# Nanobody variants against a bacterial B12-binding domain-containing protein

Target sequence: MEAAMQQLATTYEEYLGALRSGDRRVALNTVRMALAEGADIRDLYMDVLQPAMYEVGRLWETNQFTVAQEHLATAITQSVMAQIYAAVICNPPIGRTMVATCIGGELHELGIRMVSDFFEIEGWDVFYLGANMPPDDVISMIDEHRAHLLAISVTLGGHVMQVRELINAVRASHVGRRVKIMVGGQPLNRSPDAWKAIGADFTAGDAREAVKMATEVLA

Starting nanobody: EVQLLESGGGEVQPGGSLRLSCAASGFTLSEYIMSWYRQAPGKQREWVSTIFPRGIASYAESVKGRFTISRDNAKNTLYLQMSSLRAEDTAVYYCAKHFDGLFGSGLTPGSPHYWGQGTLVTVKP

In silico complex, binder last:
């Protein structure tokens, strides 16, 4: 436990250092080396990638990073996730499907991508549609793939009404009775009951809890 | 209700050490991102250290190597061990609870959601 935690802490510091310098090759090599040494990919997401991107966000919020530096760090982390995901075989499919999308000018789609990866690791089929998808297209994807779950992320408070509008459209459609809706993002997370008020079925504290909650809600 | 109560502040000579404590109630401390911030007179509040739910910690460059954030989950208490203290470390130190929620704040950190009342650390000239 302590030795594994110290190893993750070293990997975190190296990864963050690579993001600070914008060095994609060092960032990727840091994570690949940790995997080669037996690190669990879930632990790398929770204890390296996510904390490093949280720190990048803090540096941006405090004007120590420019928007360009934050954007580059995000792009590097997306690239790393794509490289290591292809190298790590998903568990056998479990017959569950999730559609995921973001609302607004979301610069930080990485949060919903990480949650999507956790679901895929647990055997879910996941269709991430990107940002600002028209409601009719979201409904069509849910229908075509018989999705059990719709995940919606929002970063900016001014876009919460768009989340409500999407939920209302899904509920009014032919898929609305059978699909469950999970939401999150800072404007919703700041108030414990905000997710209920916009008509979602649940939220969770992190990606690990989200998979557990989805399993329980659909049982 | 969420409450955070800092203690352990006081006066110390340069080069000395202090340990700050933050007793938390109303939530399980180890499930949330927890931080220490500080505010010197006439200055903006600045970040000092963060501990993540699974134990990864990060530090402001100005305190790295001198300060250690930790917690005791059985006591639901956050700590900041400060050593090699300098005059510029003089400040009111605040314990803070962050809002982690699903999608990791969209990886845009929010300001801490709850703050303690603070504890004063004075490093003598």
């Amino acid at each position: 436990m302590e030795a594994a935690m110290q190893q993750l802490a070293t990997t975190y510091e190296e990864y963050l250092g690579a993001l600070r310098s914008g060095d994609r090759r060092v960032a990727l090599n840091t994570v690949r080396m940790a995997l080669a040494e037996g690190a669990d990919i879930r632990d790398l997401y929770m204890d390296v990638l996510q904390p490093a991107m949280y720190e990048v966000g803090r540096l941006w919020e405090t004007n120590q990073f420019t928007v360009a530096q934050e954007h580059l760090a995000t792009a590097i982390t997306q690239s790393v996730m794509a490289q290591i995901y292809a190298a790590v075989i998903c568990n056998p499919p479990i017959g569950r499907t999730m559609v995921a999308t973001c609302i607004g000018g979301e610069l930080h789609e990485l949060g919903i991508r990480m949650v999507s990866d956790f679901f895929e690791i647990e055997g879910w089929d996941v269709f991430y549609l990107g940002a600002n998808m028209p409601p009719d297209d979201v409904i069509s994807m849910i229908d075509e793939h018989r999705a059990h779950l719709l995940a919606i992320s929002v970063t900016l408070g001014g876009h919460v009404m768009q989340v409500r509008e999407l939920i209302n459209a899904v509920r009014a459609s032919h898929v609305g009775r059978r699909v469950k809706i999970m939401v999150g993002g800072q404007p919703l997370n700041r108030s414990p009951d905000a997710w209920k008020a916009i008509g979602a079925d649940f939220t969770a504290g992190d990606a690990r809890e989200a998979v557990k909650m989805a399993t329980e809600v659909l049982a | 209700e969420v409450q955070l109560l800092e203690s352990g502040g006081g006066e110390v000579q340069p080069g000395g050490s202090l340990r700050l404590s933050c007793a938390a109630s109303g939530f399980t401390l180890s499930e949330y991102i927890m931080s220490w911030y500080r505010q010197a007179p006439g200055k903006q509040r600045e970040w000092v250290s963060t501990i993540f739910p699974r134990g990864i910690a990060s530090y402001a460059e100005s305190v790295k190597g001198r300060f250690t954030i930790s917690r005791d989950n059985a006591k639901n208490t956050l700590y900041l061990q400060m050593s090699s203290l300098r005059a510029e470390d003089t400040a009111v130190y605040y314990c803070a609870k962050h809002f982690d929620g699903l999608f990791g704040s969209g990886l845009t950190p929010g300001s801490p959601h709850y703050w303690g009342q603070g504890t004063l650390v004075t490093v003598k000239p």

The site on this B12-binding domain-containing protein spanned several helices, with neighboring strands and loops. The nanobody's second binding loop, CDR2, lay against helices carrying target Tyr12, Asp43 and Asp47. Its long third loop, CDR3, reached from target Tyr54 to the strand around Val183. Residues are numbered sequentially along each chain, without an antibody numbering scheme.

Every structure and binding outcome here was computed, and none was measured. Each variant was built on and compared with the running best, initially the starting nanobody.

## Serine 105 to threonine, threonine 108 to valine, serine 111 to tyrosine

These CDR3 mutations reduced predicted binding. Ser105 had rested on target Gln186, Thr108 had grazed the surface, and Ser111 had hydrogen-bonded to target Glu61. The variant could not be placed reliably. Tyrosine may have been too long to preserve that bond, but its effect was not isolated.

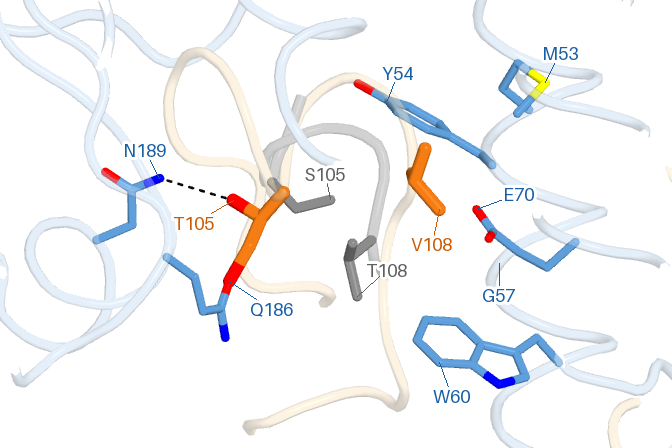
Serine 105 to threonine and threonine 108 to valine near target Tyr54 and Gln186, with old side chains gray, new ones orange and target residues blue. These views use one predicted model apiece and draw its polar contacts as dashes; the text follows the consensus of the predictions, so the two can differ.

## Leucine 102 to tyrosine

This variant was inferior by the score. Leu102 in CDR3 had packed against target Met182, Ala204, Asp206 and Ala210, while its backbone bonded to target Gly185, Ala204 and Asn189. No dependable pose emerged, perhaps because the larger, rigid ring could not fit with those bonds intact.

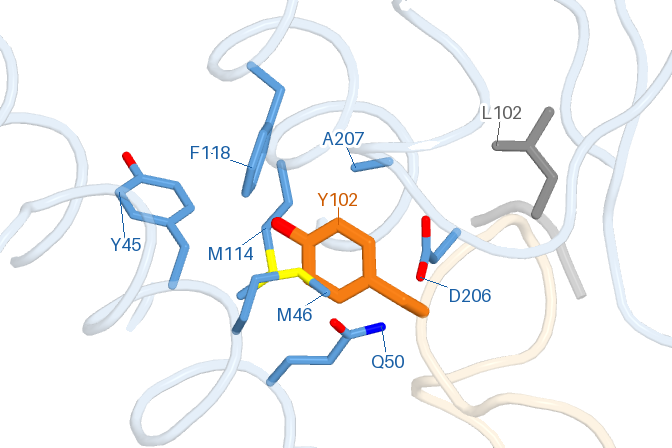
Leucine 102 to tyrosine, overlaid on the earlier pose near target Met46, Gln50 and Asp206.

## Phenylalanine 103 to arginine, glycine 106 to glutamate

Predicted binding was reduced by this CDR3 pair. Phe103 had occupied a largely nonpolar patch including target Ile112, Val115 and Val183, while Gly106 had brushed target His108. The new placement was uncertain. Burying charge in such surroundings is costly, which could explain the result.

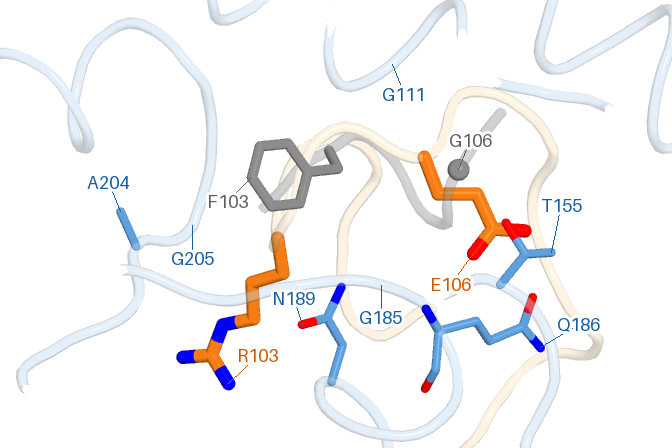
Phenylalanine 103 to arginine and glycine 106 to glutamate, overlaid on the earlier pose near target Gly111, Thr155 and Gly185.

## Isoleucine 33 to phenylalanine, leucine 102 to glutamine

Together, these mutations gave a variant inferior by the score. Ile33 in CDR1 had leaned on target Tyr54, and the binder's Leu102 on target Met182. Polar glutamine may have suited that spot poorly, or phenylalanine may have crowded the tyrosine. Without a trustworthy pose, both remained possible.

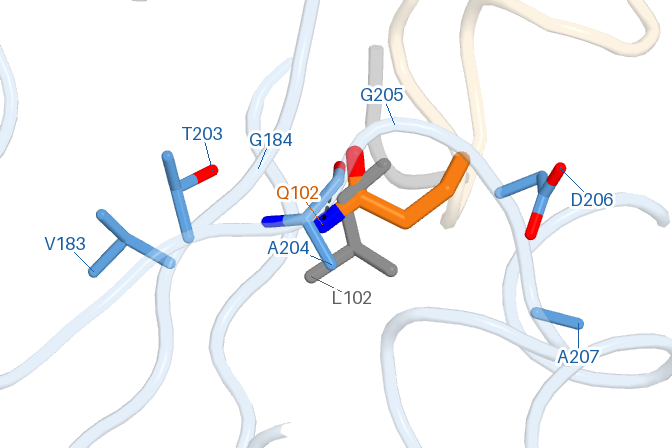
Leucine 102 to glutamine beside target Val183, Gly184 and Ala204.

## Serine 58 to tryptophan, phenylalanine 103 to tyrosine, glycine 104 to glutamine

This combination reduced predicted binding. Ser58 in CDR2 had touched target Tyr12. In CDR3, Phe103 had filled its nonpolar patch and Gly104 had lacked a steady partner. All three mutations added bulk, so crowding was plausible, though the modelled complex was too uncertain to show it.

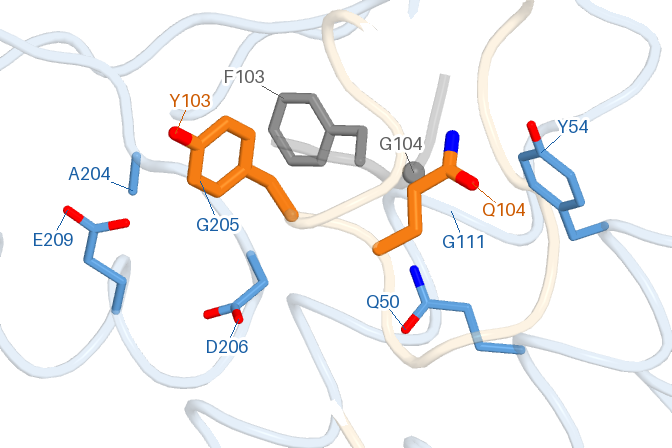
Phenylalanine 103 to tyrosine and glycine 104 to glutamine, overlaid on the earlier pose near target Gln50, Tyr54 and Gly111.

## Arginine 54 to alanine, phenylalanine 99 to threonine

By the score, this pair was inferior. Arg54 in CDR2 had formed salt bridges with target Asp43 and Asp47, despite the nearby positive charge of target Arg208. Phe99 in CDR3 had lain against target Asn189 and Arg190. No clear pose was found, possibly reflecting lost charge pairing, lost aromatic surface or both.

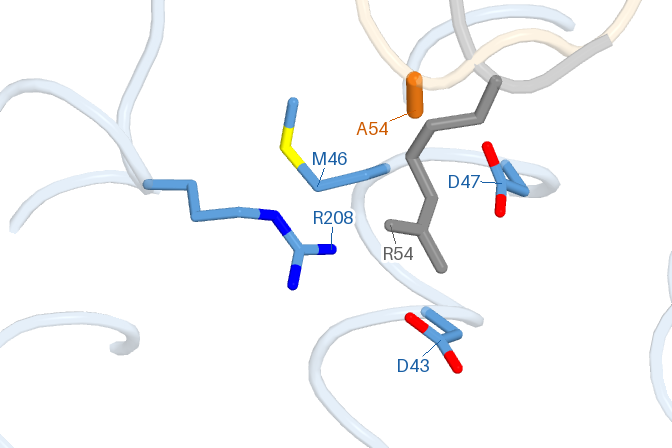
Arginine 54 to alanine beside target Asp43, Met46, Asp47 and Arg208.

## Serine 105 to phenylalanine

This CDR3 mutation improved predicted binding and joined the running best. Ser105 had packed against target Gln186, whereas the phenylalanine had no consistent target partner in this model. The contacts did not explain the gain.

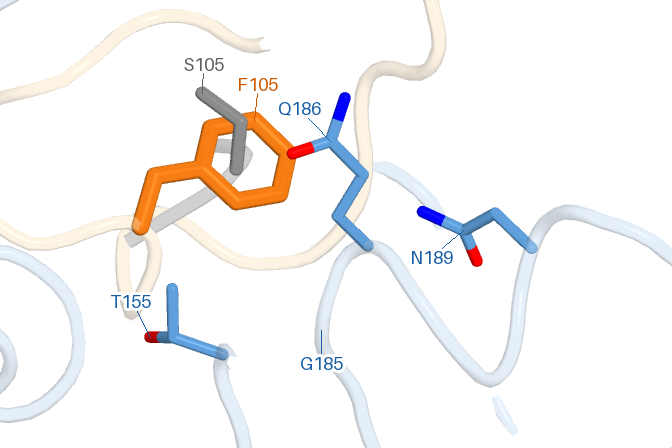
Serine 105 to phenylalanine near target Thr155, Gln186 and Asn189.

## Glycine 101 to alanine, tyrosine 114 to valine

The variant with these CDR3 mutations was inferior by the score. Gly101 had skimmed target Asn189, Ala204 and Gly205, and alanine made similarly faint contacts. Binder position 114 had no steady partner before or after. The binder's Gly104 even gained a backbone hydrogen bond to target Gln50, leaving the decline unexplained.

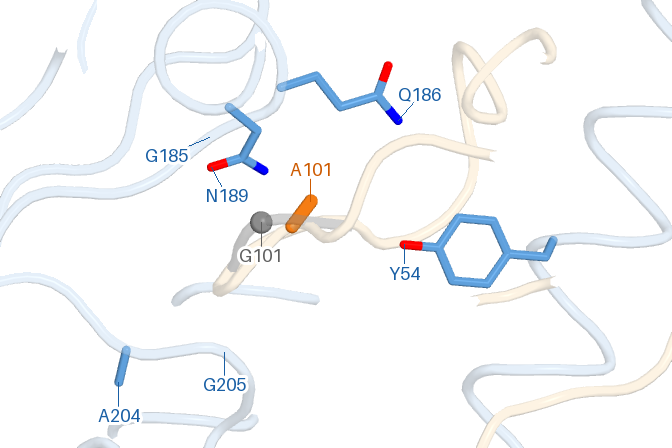
Glycine 101 to alanine near target Tyr54, Asn189 and Gly205.

## Isoleucine 56 to tryptophan

Predicted binding was sharply reduced. Ile56 in CDR2 had nestled among target Leu8, Ala9, Tyr12 and Asp47, and the variant had no convincing placement. A space between helices that suited isoleucine was probably too tight for tryptophan's double ring.

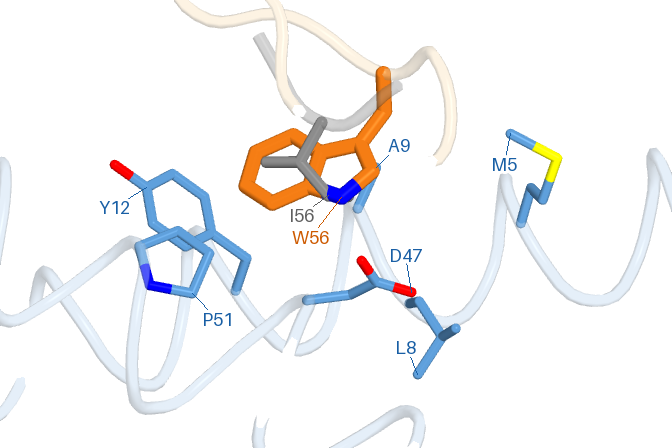
Isoleucine 56 to tryptophan among target Leu8, Ala9, Tyr12 and Asp47.

## Arginine 54 to leucine, glycine 104 to serine, glycine 110 to isoleucine

This variant was far inferior by the score. Leucine could not replace Arg54's salt bridges to target Asp43 and Asp47. The two CDR3 glycines had made little contact, but may have allowed bends that other residues resist. The pose was unresolved, and no single mutation could be blamed.

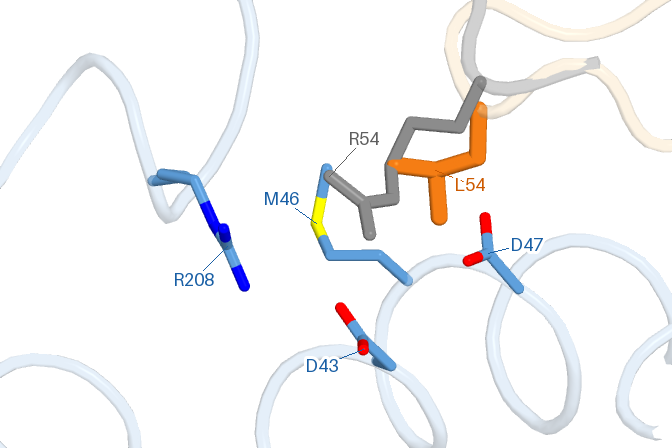
Arginine 54 to leucine, overlaid on the earlier pose beside target Asp43 and Asp47.

## Phenylalanine 103 to aspartate

Aspartate at this CDR3 position reduced predicted binding. In the running best, Phe103 had packed against target Gly111. The pose now shifted, with Asp103 touching target Gly185 and hydrogen-bonding to target Asn189 and the backbones of Gln186 and Gly205. The binder's Phe105 also met target Ile112. These new contacts apparently did not make up for trading a nonpolar ring for a charge.

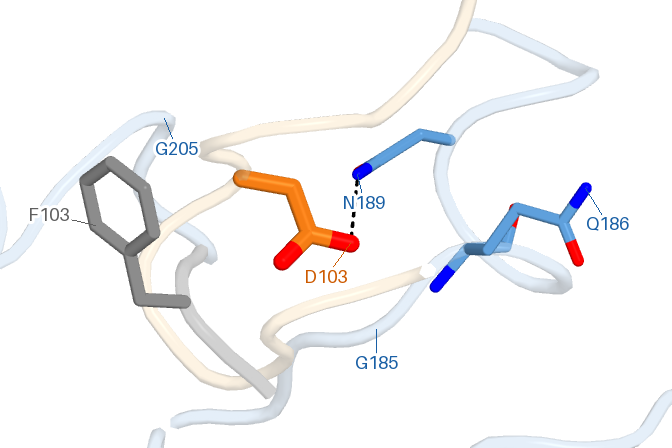
Phenylalanine 103 to aspartate near target Gly185, Gln186, Asn189 and Gly205, with the old binder overlaid on the new pose.

## Glycine 104 to tyrosine, glycine 110 to histidine, tyrosine 114 to asparagine

This CDR3 combination was superior by the score, and all three mutations were carried forward. Where Gly110 had only brushed target Tyr54, histidine packed against target Tyr54 and Arg58. It also hydrogen-bonded to that arginine's backbone and, through its own backbone, to target Glu61. A ring that both packs and hydrogen-bonds plausibly suited this partly aromatic, partly charged helix.

The binder's Tyr104 also leaned on target Tyr54 and made a backbone bond to target Gln50, while its Asn114 had no steady contact. Elsewhere, binder Thr108 gained a hydrogen bond to target Gln186, and binder Pro109 met target Trp60. The credit belonged to the set.

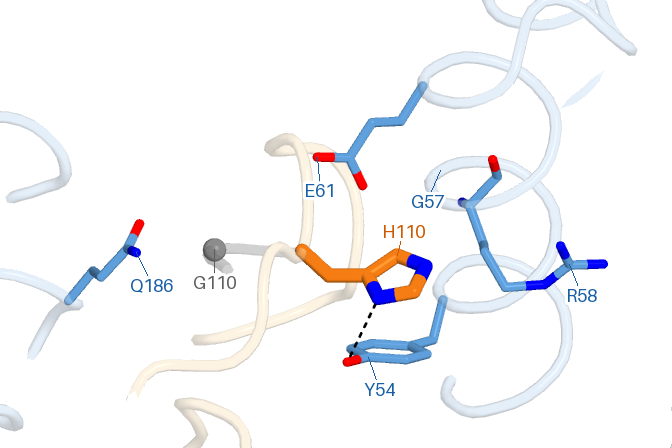
Glycine 110 to histidine beside target Tyr54, Arg58 and Glu61.

## Histidine 98 to aspartate, tyrosine 104 to glycine

Predicted binding was improved, making this variant the running best. His98 in CDR3 had packed against and hydrogen-bonded to target Tyr54. Aspartate gave up the packing, kept a hydrogen bond and added a salt bridge to target Arg190. The restored Gly104 lost contact with target Tyr54 but retained the backbone bond to target Gln50, which needed no side chain.

The binder's Ser111 gained a backbone bond to target Arg190 and its Lys64 paired with target Glu13, while its Phe99 and Leu102 lost some contacts. Better charge pairing may have outweighed those losses, though neither mutation was tested alone.

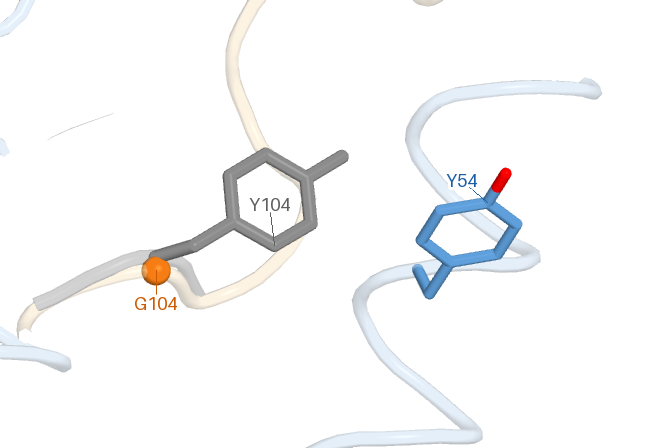
Tyrosine 104 to glycine beside target Tyr54.

## Serine 58 to leucine, aspartate 100 to isoleucine, histidine 110 to glutamate

These mutations greatly reduced predicted binding. Leu58 in CDR2 still touched target Tyr12 but lacked serine's hydrogen bonds to target Tyr12 and Glu55. In CDR3, position 100 exchanged a backbone bond to target Asn189 for packing against target Gln50 and Tyr54. Glu110 lost histidine's hold on the helix and merely grazed target Arg190. Repulsion from target Glu61 may have compounded the lost hydrogen bonds.

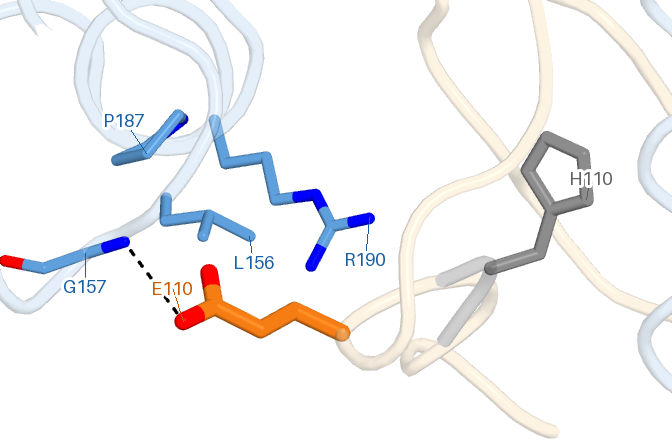
Histidine 110 to glutamate near target Pro187 and Arg190, with the old binder overlaid on the new pose.

## Phenylalanine 52 to leucine, arginine 54 to tyrosine, leucine 107 to asparagine

By the score, this variant was far inferior. In CDR2, Phe52 had covered target Pro51 and Tyr54, and binder Arg54 had paired with the target's aspartates. Leu107 in CDR3 had contacted target Met53, His108 and Leu110. No reliable complex was predicted, probably because charge pairing and nonpolar surface were removed together.

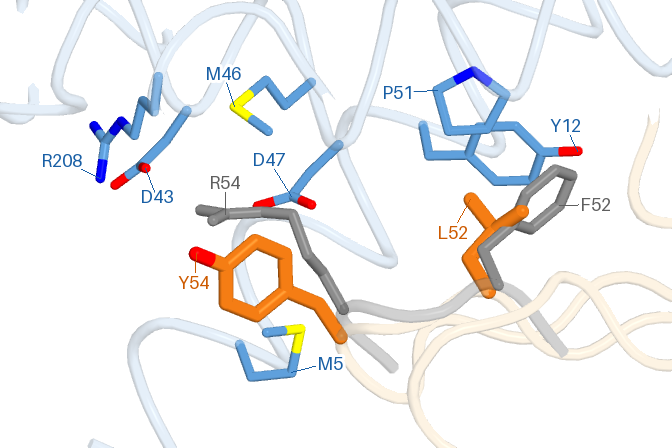
Arginine 54 to tyrosine and phenylalanine 52 to leucine, overlaid on the earlier pose near target Asp43, Asp47 and Pro51.

## The best design

Final sequence: EVQLLESGGGEVQPGGSLRLSCAASGFTLSEYIMSWYRQAPGKQREWVSTIFPRGIASYAESVKGRFTISRDNAKNTLYLQMSSLRAEDTAVYYCAKDFDGLFGFGLTPHSPHNWGQGTLVTVKP

The best design carried histidine 98 to aspartate, serine 105 to phenylalanine, glycine 110 to histidine and tyrosine 114 to asparagine. It was far superior to the start by the score, with a moderately confident predicted interface. In this model, the binder's Phe105 sat among target Leu49, Gln50, Met53, Leu110, Gly111 and Met114, a mostly nonpolar setting suited to its ring.

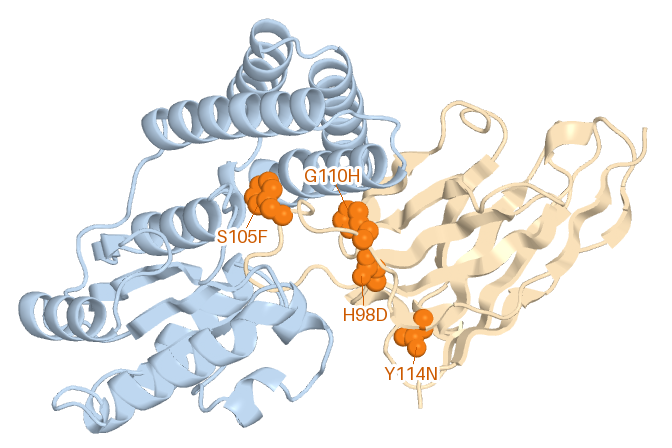
The final complex, with the target pale blue, the binder pale orange and side chains that differ from the start as orange spheres.

## What this target wants

The predictions favored a nonpolar center in CDR3, with Leu102 and Phe103 against the target's strands and Phe105 and Leu107 near target Met53. Around it they favored polar partners: binder Asp98 opposite target Arg190, and binder His110 along the helix from target Tyr54 to Glu61. In CDR2, they favored aromatic Phe52, positive Arg54 facing the target's aspartates, medium-sized nonpolar Ile56 and small, hydrogen-bonding Ser58. Only binder positions 56, 102, 103 and 105 were tested alone, so the other preferences are less certain.

On the binder, the predictions argued against tryptophan at 56, tyrosine at 102 and charge at 103. Every combination that removed its Arg54 also reduced predicted binding.